User: What surface of the target does this antibody Fv cover? The target is nucleoside 2-deoxyribosyltransferase from a Prolixibacteraceae bacterium.

Target sequence: MKIYISGKITGLKPEQFMPVFEKAESLLREAGYTNIVNPTKLGIHTGEDWSRAMAICMPELETCDAIYMLDNWRESFGARHELHRAMHRRIRIMFGPEDIN

Starting Fv: VH: QVQLVQSGSEVKKPGASVKVSCKASGYTSKSLLISWVRQAPGQGLEWMGWIFPLFGETKYGNNLQGRVTVTTDTSTATAYMEVRSLTSDDTAVYYCAREDFTTPDGSEDVWGQGTLVTVSS VL: DVVMTQSPLSLPVTLGQPASISCRSSQSLRLSNGITYLNWFQQRPGQSPRRLIYKLSNRDSGVPDRFSGSGSGTTFTLKISRVEAEDVGIYYCMQNYYDPETFGQGTKVEIK

Predicted complex (target, then binder):
Amino acid sequence: MKIYISGKITGLKPEQFMPVFEKAESLLREAGYTNIVNPTKLGIHTGEDWSRAMAICMPELETCDAIYMLDNWRESFGARHELHRAMHRRIRIMFGPEDIN
Amino acid sequence: QVQLVQSGSEVKKPGASVKVSCKASGYTSKSLLISWVRQAPGQGLEWMGWIFPLFGETKYGNNLQGRVTVTTDTSTATAYMEVRSLTSDDTAVYYCAREDFTTPDGSEDVWGQGTLVTVSS
Amino acid sequence: DVVMTQSPLSLPVTLGQPASISCRSSQSLRLSNGITYLNWFQQRPGQSPRRLIYKLSNRDSGVPDRFSGSGSGTTFTLKISRVEAEDVGIYYCMQNYYDPETFGQGTKVEIK
């Protein structure tokens, strides 16, 4: 079970988004998932080219069995794009901790 | 359990329009895809289009030539499909179907009971 | 459009025996990650369709384990390990990766 974490990065500083992604990863690991794609660990230059960030993240998402949406996803153009692709690919969607189990 | 209840059968003249409704119990737009499929008498299934209500995005079959419009009304948990410029070739049972991707057991698929639309002079 | 071709179009079966339905696609449905967007639907007489199999081999909730899907690339199979009376109906393969989504022409399963 490969899970992609999706949430707002663009427009935030690392001290604002890193803890949120790490908390989500920890929750998923506590639930027994071991194969987790955390986009903050993919070597993406924050604040740079959105198209380049998507070119790295989309192939990773396309290989995932599920996407976990952080609460701020509605405020993120990237997260909304990822969710849209996940729906087209019929990837399982988790809208928070209640959907993990 | 989610159920899809469609509007009743209709008889139309060529050139008219028909609008079929599809109401869901427990409807949510977060992870739903709503598809429309038709079946002419004695024929196979034909995909007509879908809508992702969360984004308002639609896609339609290439042979429908812009005559089909799919919409949703979230306040009533109802999806609609309209076919304009009807001909006798549009006589069919029209189905709505819902897909939900949030369940841990996998994707769930639910179909309405179908709506017979008869186009006759 | 991706053309989905089923074989046979009519399949008389014997209760308790296995049955097999083939489907071919005009384009490969296999992605590099092994995911295949090939589905199987059942339509019993007088009823709405229901999905049996999604993503090649995953059974929908409530689908008996006598139904299984398999295949590769452009060739796919739905198997019924032991046919029951309730399995009478028309079966469709469908791809939902390429636009537009397309169905096969159907295979009518009926008891001999």

Reply: It covers a helix carrying target L83, H84, M87, H88 and R89, the loop at R90, and the stretch through I93 and F95. The heavy chain lies over the hydrophobic residues and histidines, while the light chain meets the arginines and target E62. Numbering is sequential along each chain, rather than by an antibody scheme.

All structures and binding effects here are computed, and none has been checked by experiment. Each variant is compared with the parent sequence, the best design up to that point.

User: Heavy-chain L32, in CDR-H1, only grazes target M87. Would L32I hurt binding?

Reply: No, likely no real effect. Isoleucine grazes M87 too, so moving the branch point seems to matter little. The leucine stays.

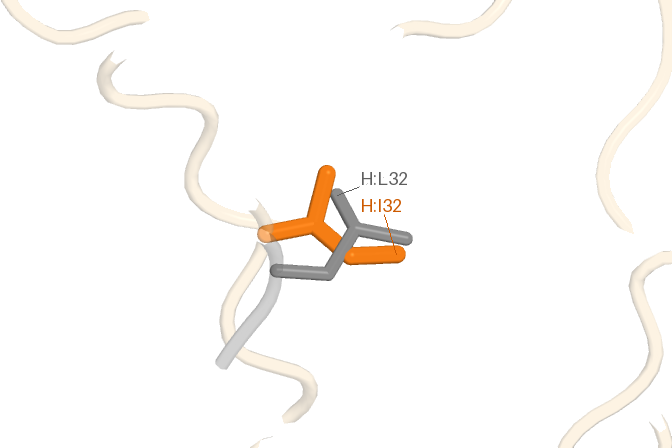
Heavy-chain L32I, with no target residue near enough to draw; close-ups show old side chains gray, new ones orange and target residues blue. Only one of the repeated predictions is pictured each time, with dashes for its possible hydrogen bonds; the text follows the consensus of the predictions, so the two can differ.

User: Light-chain L31, in CDR-L1, has no steady contact, and Y97, in CDR-L3, brushes target R89. Is binding lower or higher after L31Y/Y97K?

Reply: Higher, by prediction, and both swaps enter the parent sequence. Y31 hydrogen-bonds to target E62 and packs against E62 and R89, while K97 still only brushes R89. The ring's added reach is a plausible cause, but neither swap is isolated.

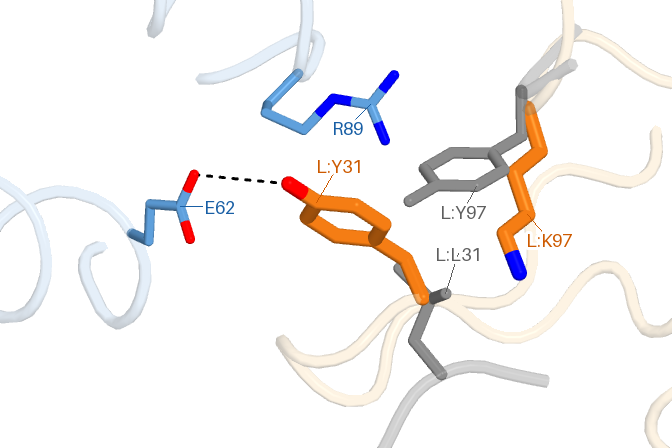
Light-chain L31Y/Y97K near target E62 and R89, with the old binder overlaid on the new pose.

User: Heavy-chain F101, in CDR-H3, packs against target M87, R90 and I93, and pairs backbone to backbone with I93. Where does F101E stand relative to the parent sequence?

Reply: Far behind in predicted binding, so it is dropped. No reliable pose emerges, leaving its contacts unknown. Glutamate might seem a partner for R90, but it probably puts charge where a hydrophobic ring fits.

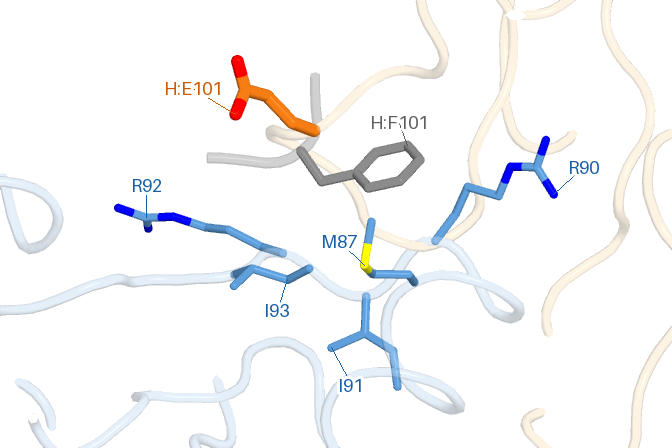
Heavy-chain F101E overlaid on the earlier design's pose, with target M87, R90, I91, R92 and I93.

User: Light-chain Y31 packs against target E62 and R89 and hydrogen-bonds to E62. Predict the consequence of Y31F for target engagement.

Reply: Probably no change. Phenylalanine loses the hydrogen bond but keeps the packing, suggesting the hydroxyl adds little. Tyrosine is retained.

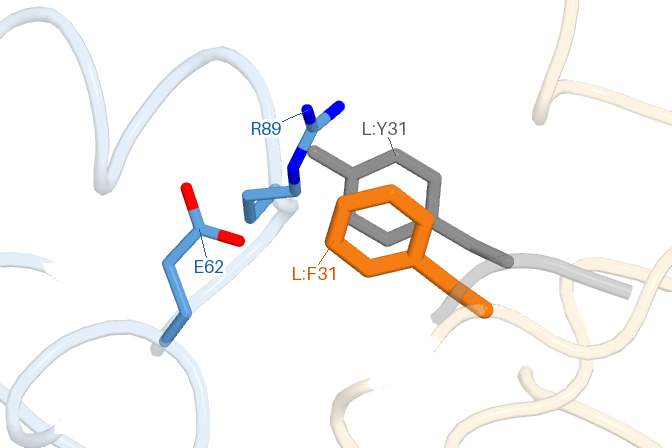
Light-chain Y31F beside target E62 and R89.

User: Heavy-chain K30, in CDR-H1, rests on target F95, near the like charge of target R74. What's the verdict on K30P?

Reply: Indifferent: no real change is predicted, and K30 stays. Proline makes no steady contact, while heavy-chain L32 picks up F95. That and relief from repulsion may offset the lost packing.

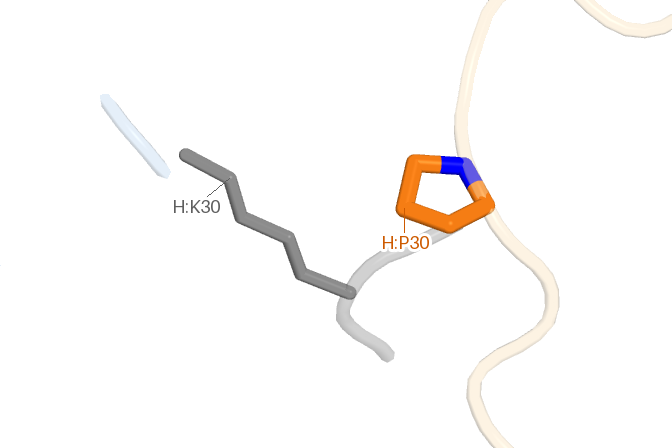
Heavy-chain K30P, with the old binder overlaid on the new pose and no target residue near enough to draw.

User: Heavy-chain P104, in CDR-H3, skims target R92 and N101. Would P104A hurt?

Reply: No, binding is expected to stay about the same. Alanine packs against target N101, and the loop apparently manages without proline's rigidity. The parent sequence is unchanged.

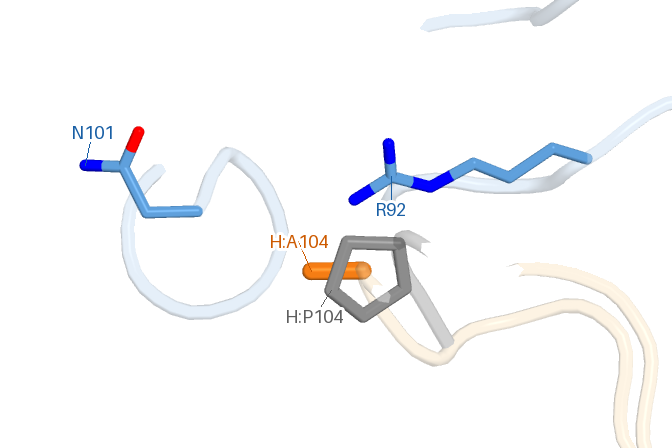
Heavy-chain P104A near target R92 and N101.

User: Heavy-chain E57, in CDR-H2, hydrogen-bonds to target H84 and H88 and packs against H84. With P104 again at the rim, is binding lower or higher after heavy-chain E57P/P104R?

Reply: Lower, as modeled, so neither is kept. P57 has no steady contact, while R104 packs against target N101 and hydrogen-bonds to its backbone. Nearby, heavy-chain F52 gains target H84, heavy-chain L54 trades target W73 for M87, and light-chain D99 bonds to target H88. Losing the glutamate's histidine bonds is a likely cost, though the pair cannot be separated.

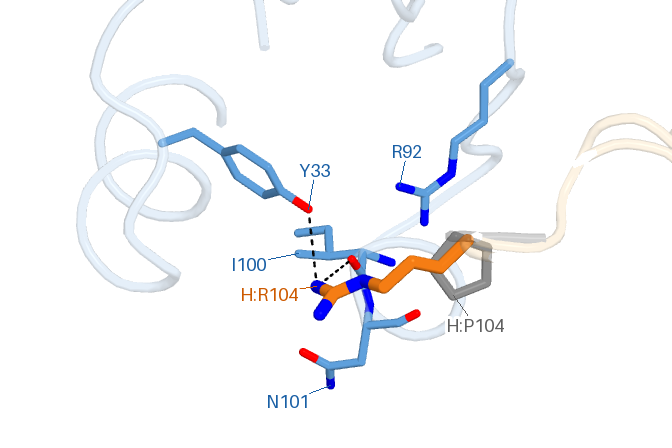
Heavy-chain P104R with target Y33, R92, I100 and N101.

User: Light-chain P100, in CDR-L3, has no steady contact with the target. Where does P100V stand?

Reply: Ahead in predicted binding, and it joins the parent sequence. Valine makes no steady contact either, so contacts don't explain the gain. Replacing proline might let the loop settle differently.

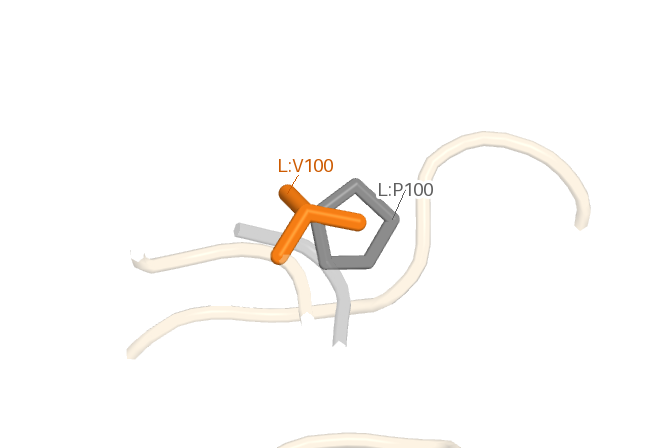
Light-chain P100V, with no target residue near enough to draw.

User: Heavy-chain S31, in CDR-H1, lies against target I93 and F95, and F52, in CDR-H2, against target M87 and H88. What do you predict for S31M/F52L?

Reply: Probably no change in engagement, and neither is adopted. M31 has no steady contact, and L52 keeps only M87. Other heavy-chain residues may compensate: K30 moves from target R74 to a salt bridge with target D99, L32 gains target F95, and L54 gains target M87.

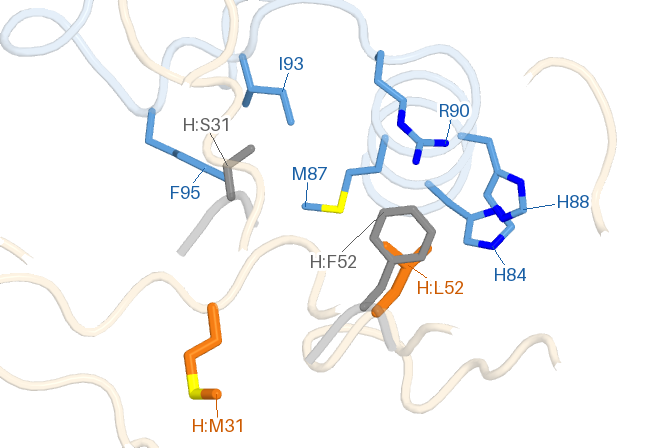
Heavy-chain S31M/F52L with target H84, M87, H88, R90, I93 and F95.

User: With heavy-chain S31 still against target I93 and F95, what's the verdict on S31A?

Reply: Favorable: stronger predicted binding, and it is carried forward. Alanine keeps both contacts and adds target M87, while heavy-chain T102 gains packing against I93 and F95. A small nonpolar side chain seems to suit this hydrophobic patch, where serine brings a hydroxyl and methionine may be too long.

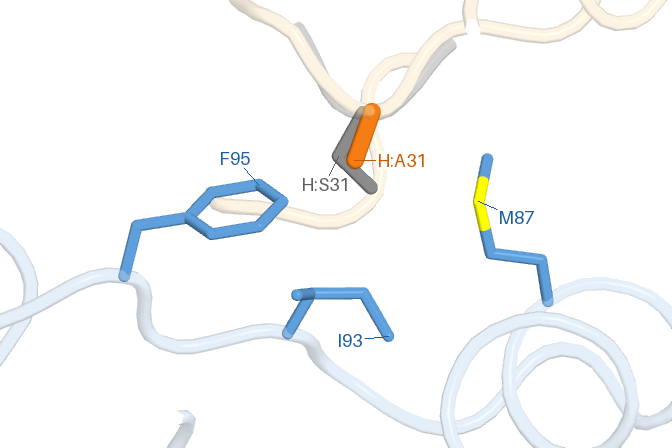
Heavy-chain S31A against target M87, I93 and F95.

User: Heavy-chain T103, in CDR-H3, hydrogen-bonds through its backbone to target R92. Would T103V hurt?

Reply: No, likely no real effect. The bond survives, as it needs no side-chain hydroxyl. Heavy-chain F101 and T102 lose packing on target I93, and light-chain N96 on target R90, with no evident cost. Threonine stays.

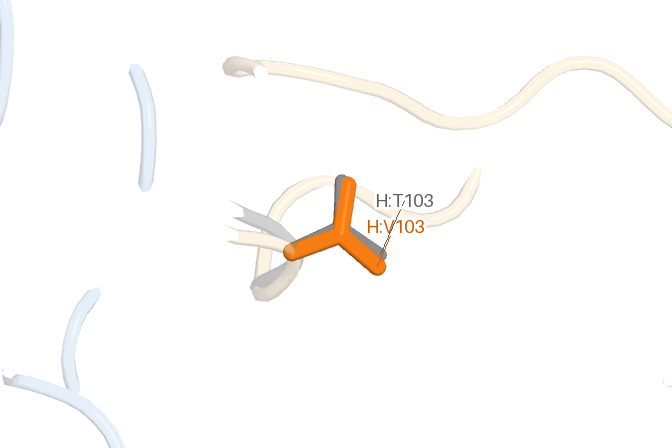
Heavy-chain T103V, with no target residue near enough to draw.

User: Heavy-chain F52 sits against target M87 and H88. Is binding lower or higher after F52Y?

Reply: Neither; the prediction is essentially the same, and F52 remains. Tyrosine keeps both contacts and hydrogen-bonds to target R90, but heavy-chain F101 and T102 lose packing on target I93. The extra bond apparently brings no net benefit.

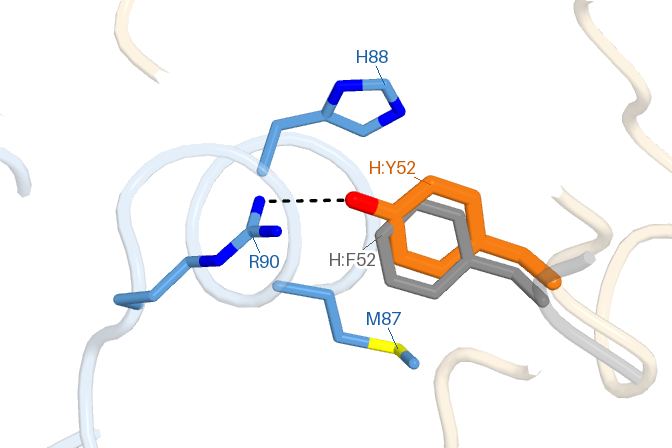
Heavy-chain F52Y with target M87, H88 and R90.

User: Heavy-chain L33, in CDR-H1, grazes target R90, and light-chain S32, in CDR-L1, grazes target E62. Where does heavy-chain L33F with light-chain S32A stand?

Reply: Behind the parent sequence in predicted binding, so both are discarded. F33 packs against R90, and A32 has no steady contact. Heavy-chain A31 loses target M87, heavy-chain T102 loses target I93, and light-chain D99 loses its bond to target H88. The bigger ring may crowd its neighbors, but either swap could be responsible.

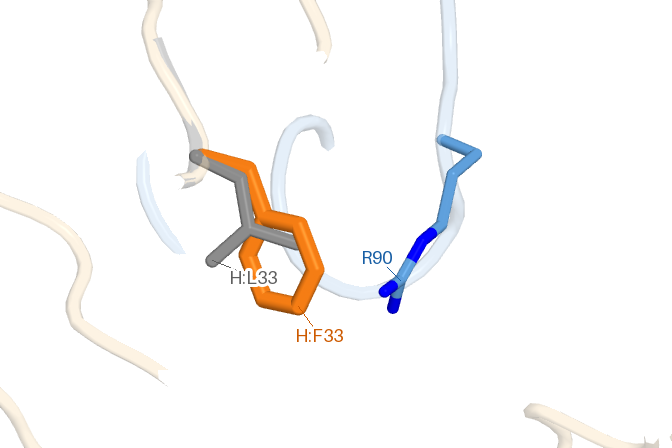
Heavy-chain L33F beside target R90.

User: Light-chain D99, in CDR-L3, hydrogen-bonds to target H88. Predict the consequence of D99E.

Reply: Probably no change in engagement. The longer glutamate packs against H88 instead of bonding to it, seemingly an even trade. Aspartate is kept.

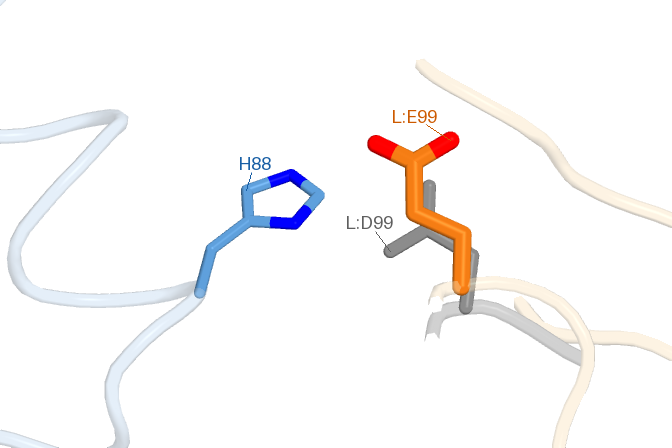
Light-chain D99E beside target H88.

User: Heavy-chain P104 now packs against target N101. What's the verdict on P104S?

Reply: Indifferent, by prediction, so proline stays. Serine only skims target R92 and N101, and heavy-chain T102 loses target I93. As with alanine, this rim position seems to accept a small replacement.

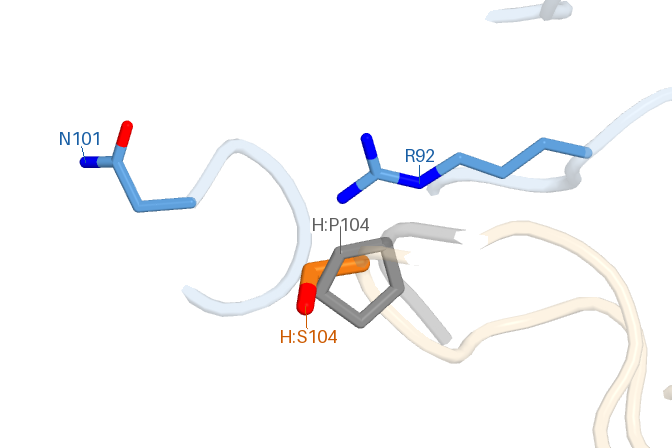
Heavy-chain P104S near target R92 and N101.

User: Light-chain K55, in CDR-L2, packs against target R90 and hydrogen-bonds to its backbone. Would K55I hurt?

Reply: Yes, it's predicted to hurt, and lysine is retained. Isoleucine makes no steady contact, and light-chain N96 also slips off R90. Lysine's reach and amine probably let it bond to the backbone carbonyl, which a short, branched hydrocarbon cannot do.

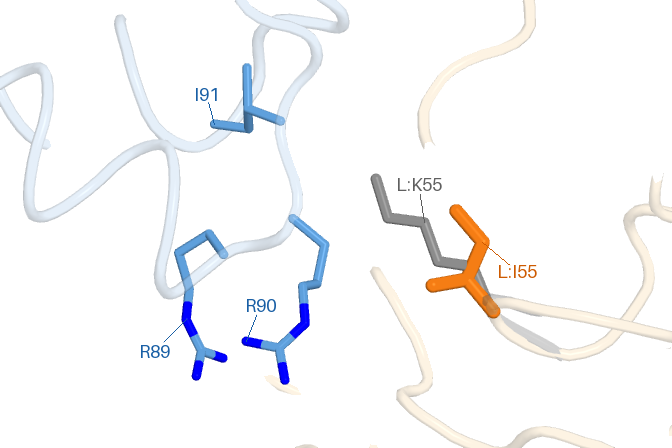
Light-chain K55I with target R89, R90 and I91.

User: Heavy-chain F101 still spans target M87, R90 and I93, with its backbone bond to I93. Is binding lower or higher after F101V?

Reply: Lower, as computed, so F101 stays. Valine keeps the backbone bond and I93 packing but reaches neither M87 nor R90. Heavy-chain A31 loses target M87, light-chain N96 loses target R90, and heavy-chain K30 moves away from target R74. Taken with the glutamate result, this suggests the site needs bulk as well as hydrophobicity.

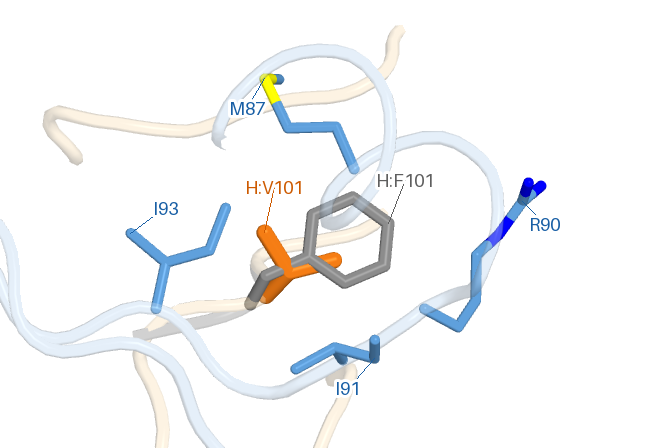
Heavy-chain F101V with target M87, R90, I91 and I93.

User: Which design is best overall?

Reply: The one with heavy-chain S31A and light-chain L31Y/Y97K/P100V. Its predicted binding is far better than the starting design's, and its interface is modeled with confidence.

Final Fv: VH: QVQLVQSGSEVKKPGASVKVSCKASGYTSKALLISWVRQAPGQGLEWMGWIFPLFGETKYGNNLQGRVTVTTDTSTATAYMEVRSLTSDDTAVYYCAREDFTTPDGSEDVWGQGTLVTVSS VL: DVVMTQSPLSLPVTLGQPASISCRSSQSLRYSNGITYLNWFQQRPGQSPRRLIYKLSNRDSGVPDRFSGSGSGTTFTLKISRVEAEDVGIYYCMQNKYDVETFGQGTKVEIK

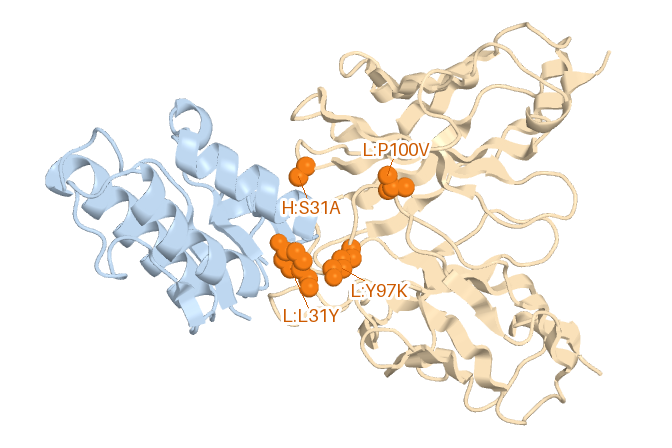
The final complex, with the target pale blue, the binder pale orange and side chains that differ from the start as orange spheres.

User: What does this target want from a binder?

Reply: The predictions favor nonpolar side chains of the right size over target M87, I93 and F95: a large ring at heavy-chain 101 and a small alanine at heavy-chain 31. Heavy-chain W50, F52, L54 and F55 cover the helix from target L83 to H88, though only F52 is varied, and it accepts tyrosine.

Around that core, they favor light-chain K55 reaching the target R90 backbone and, less certainly, heavy-chain E57 bonding to target H84 and H88. Light-chain E101 forms a salt bridge with R90 but is untested. Tyrosine and phenylalanine serve about equally at light-chain 31, against target E62 and R89. Light-chain V100 is favored without any steady contact.

They argue against glutamate or valine at heavy-chain 101, isoleucine at light-chain 55, heavy-chain E57P/P104R, and heavy-chain L33F paired with light-chain S32A. An added hydrogen bond alone is no guarantee of better predicted binding.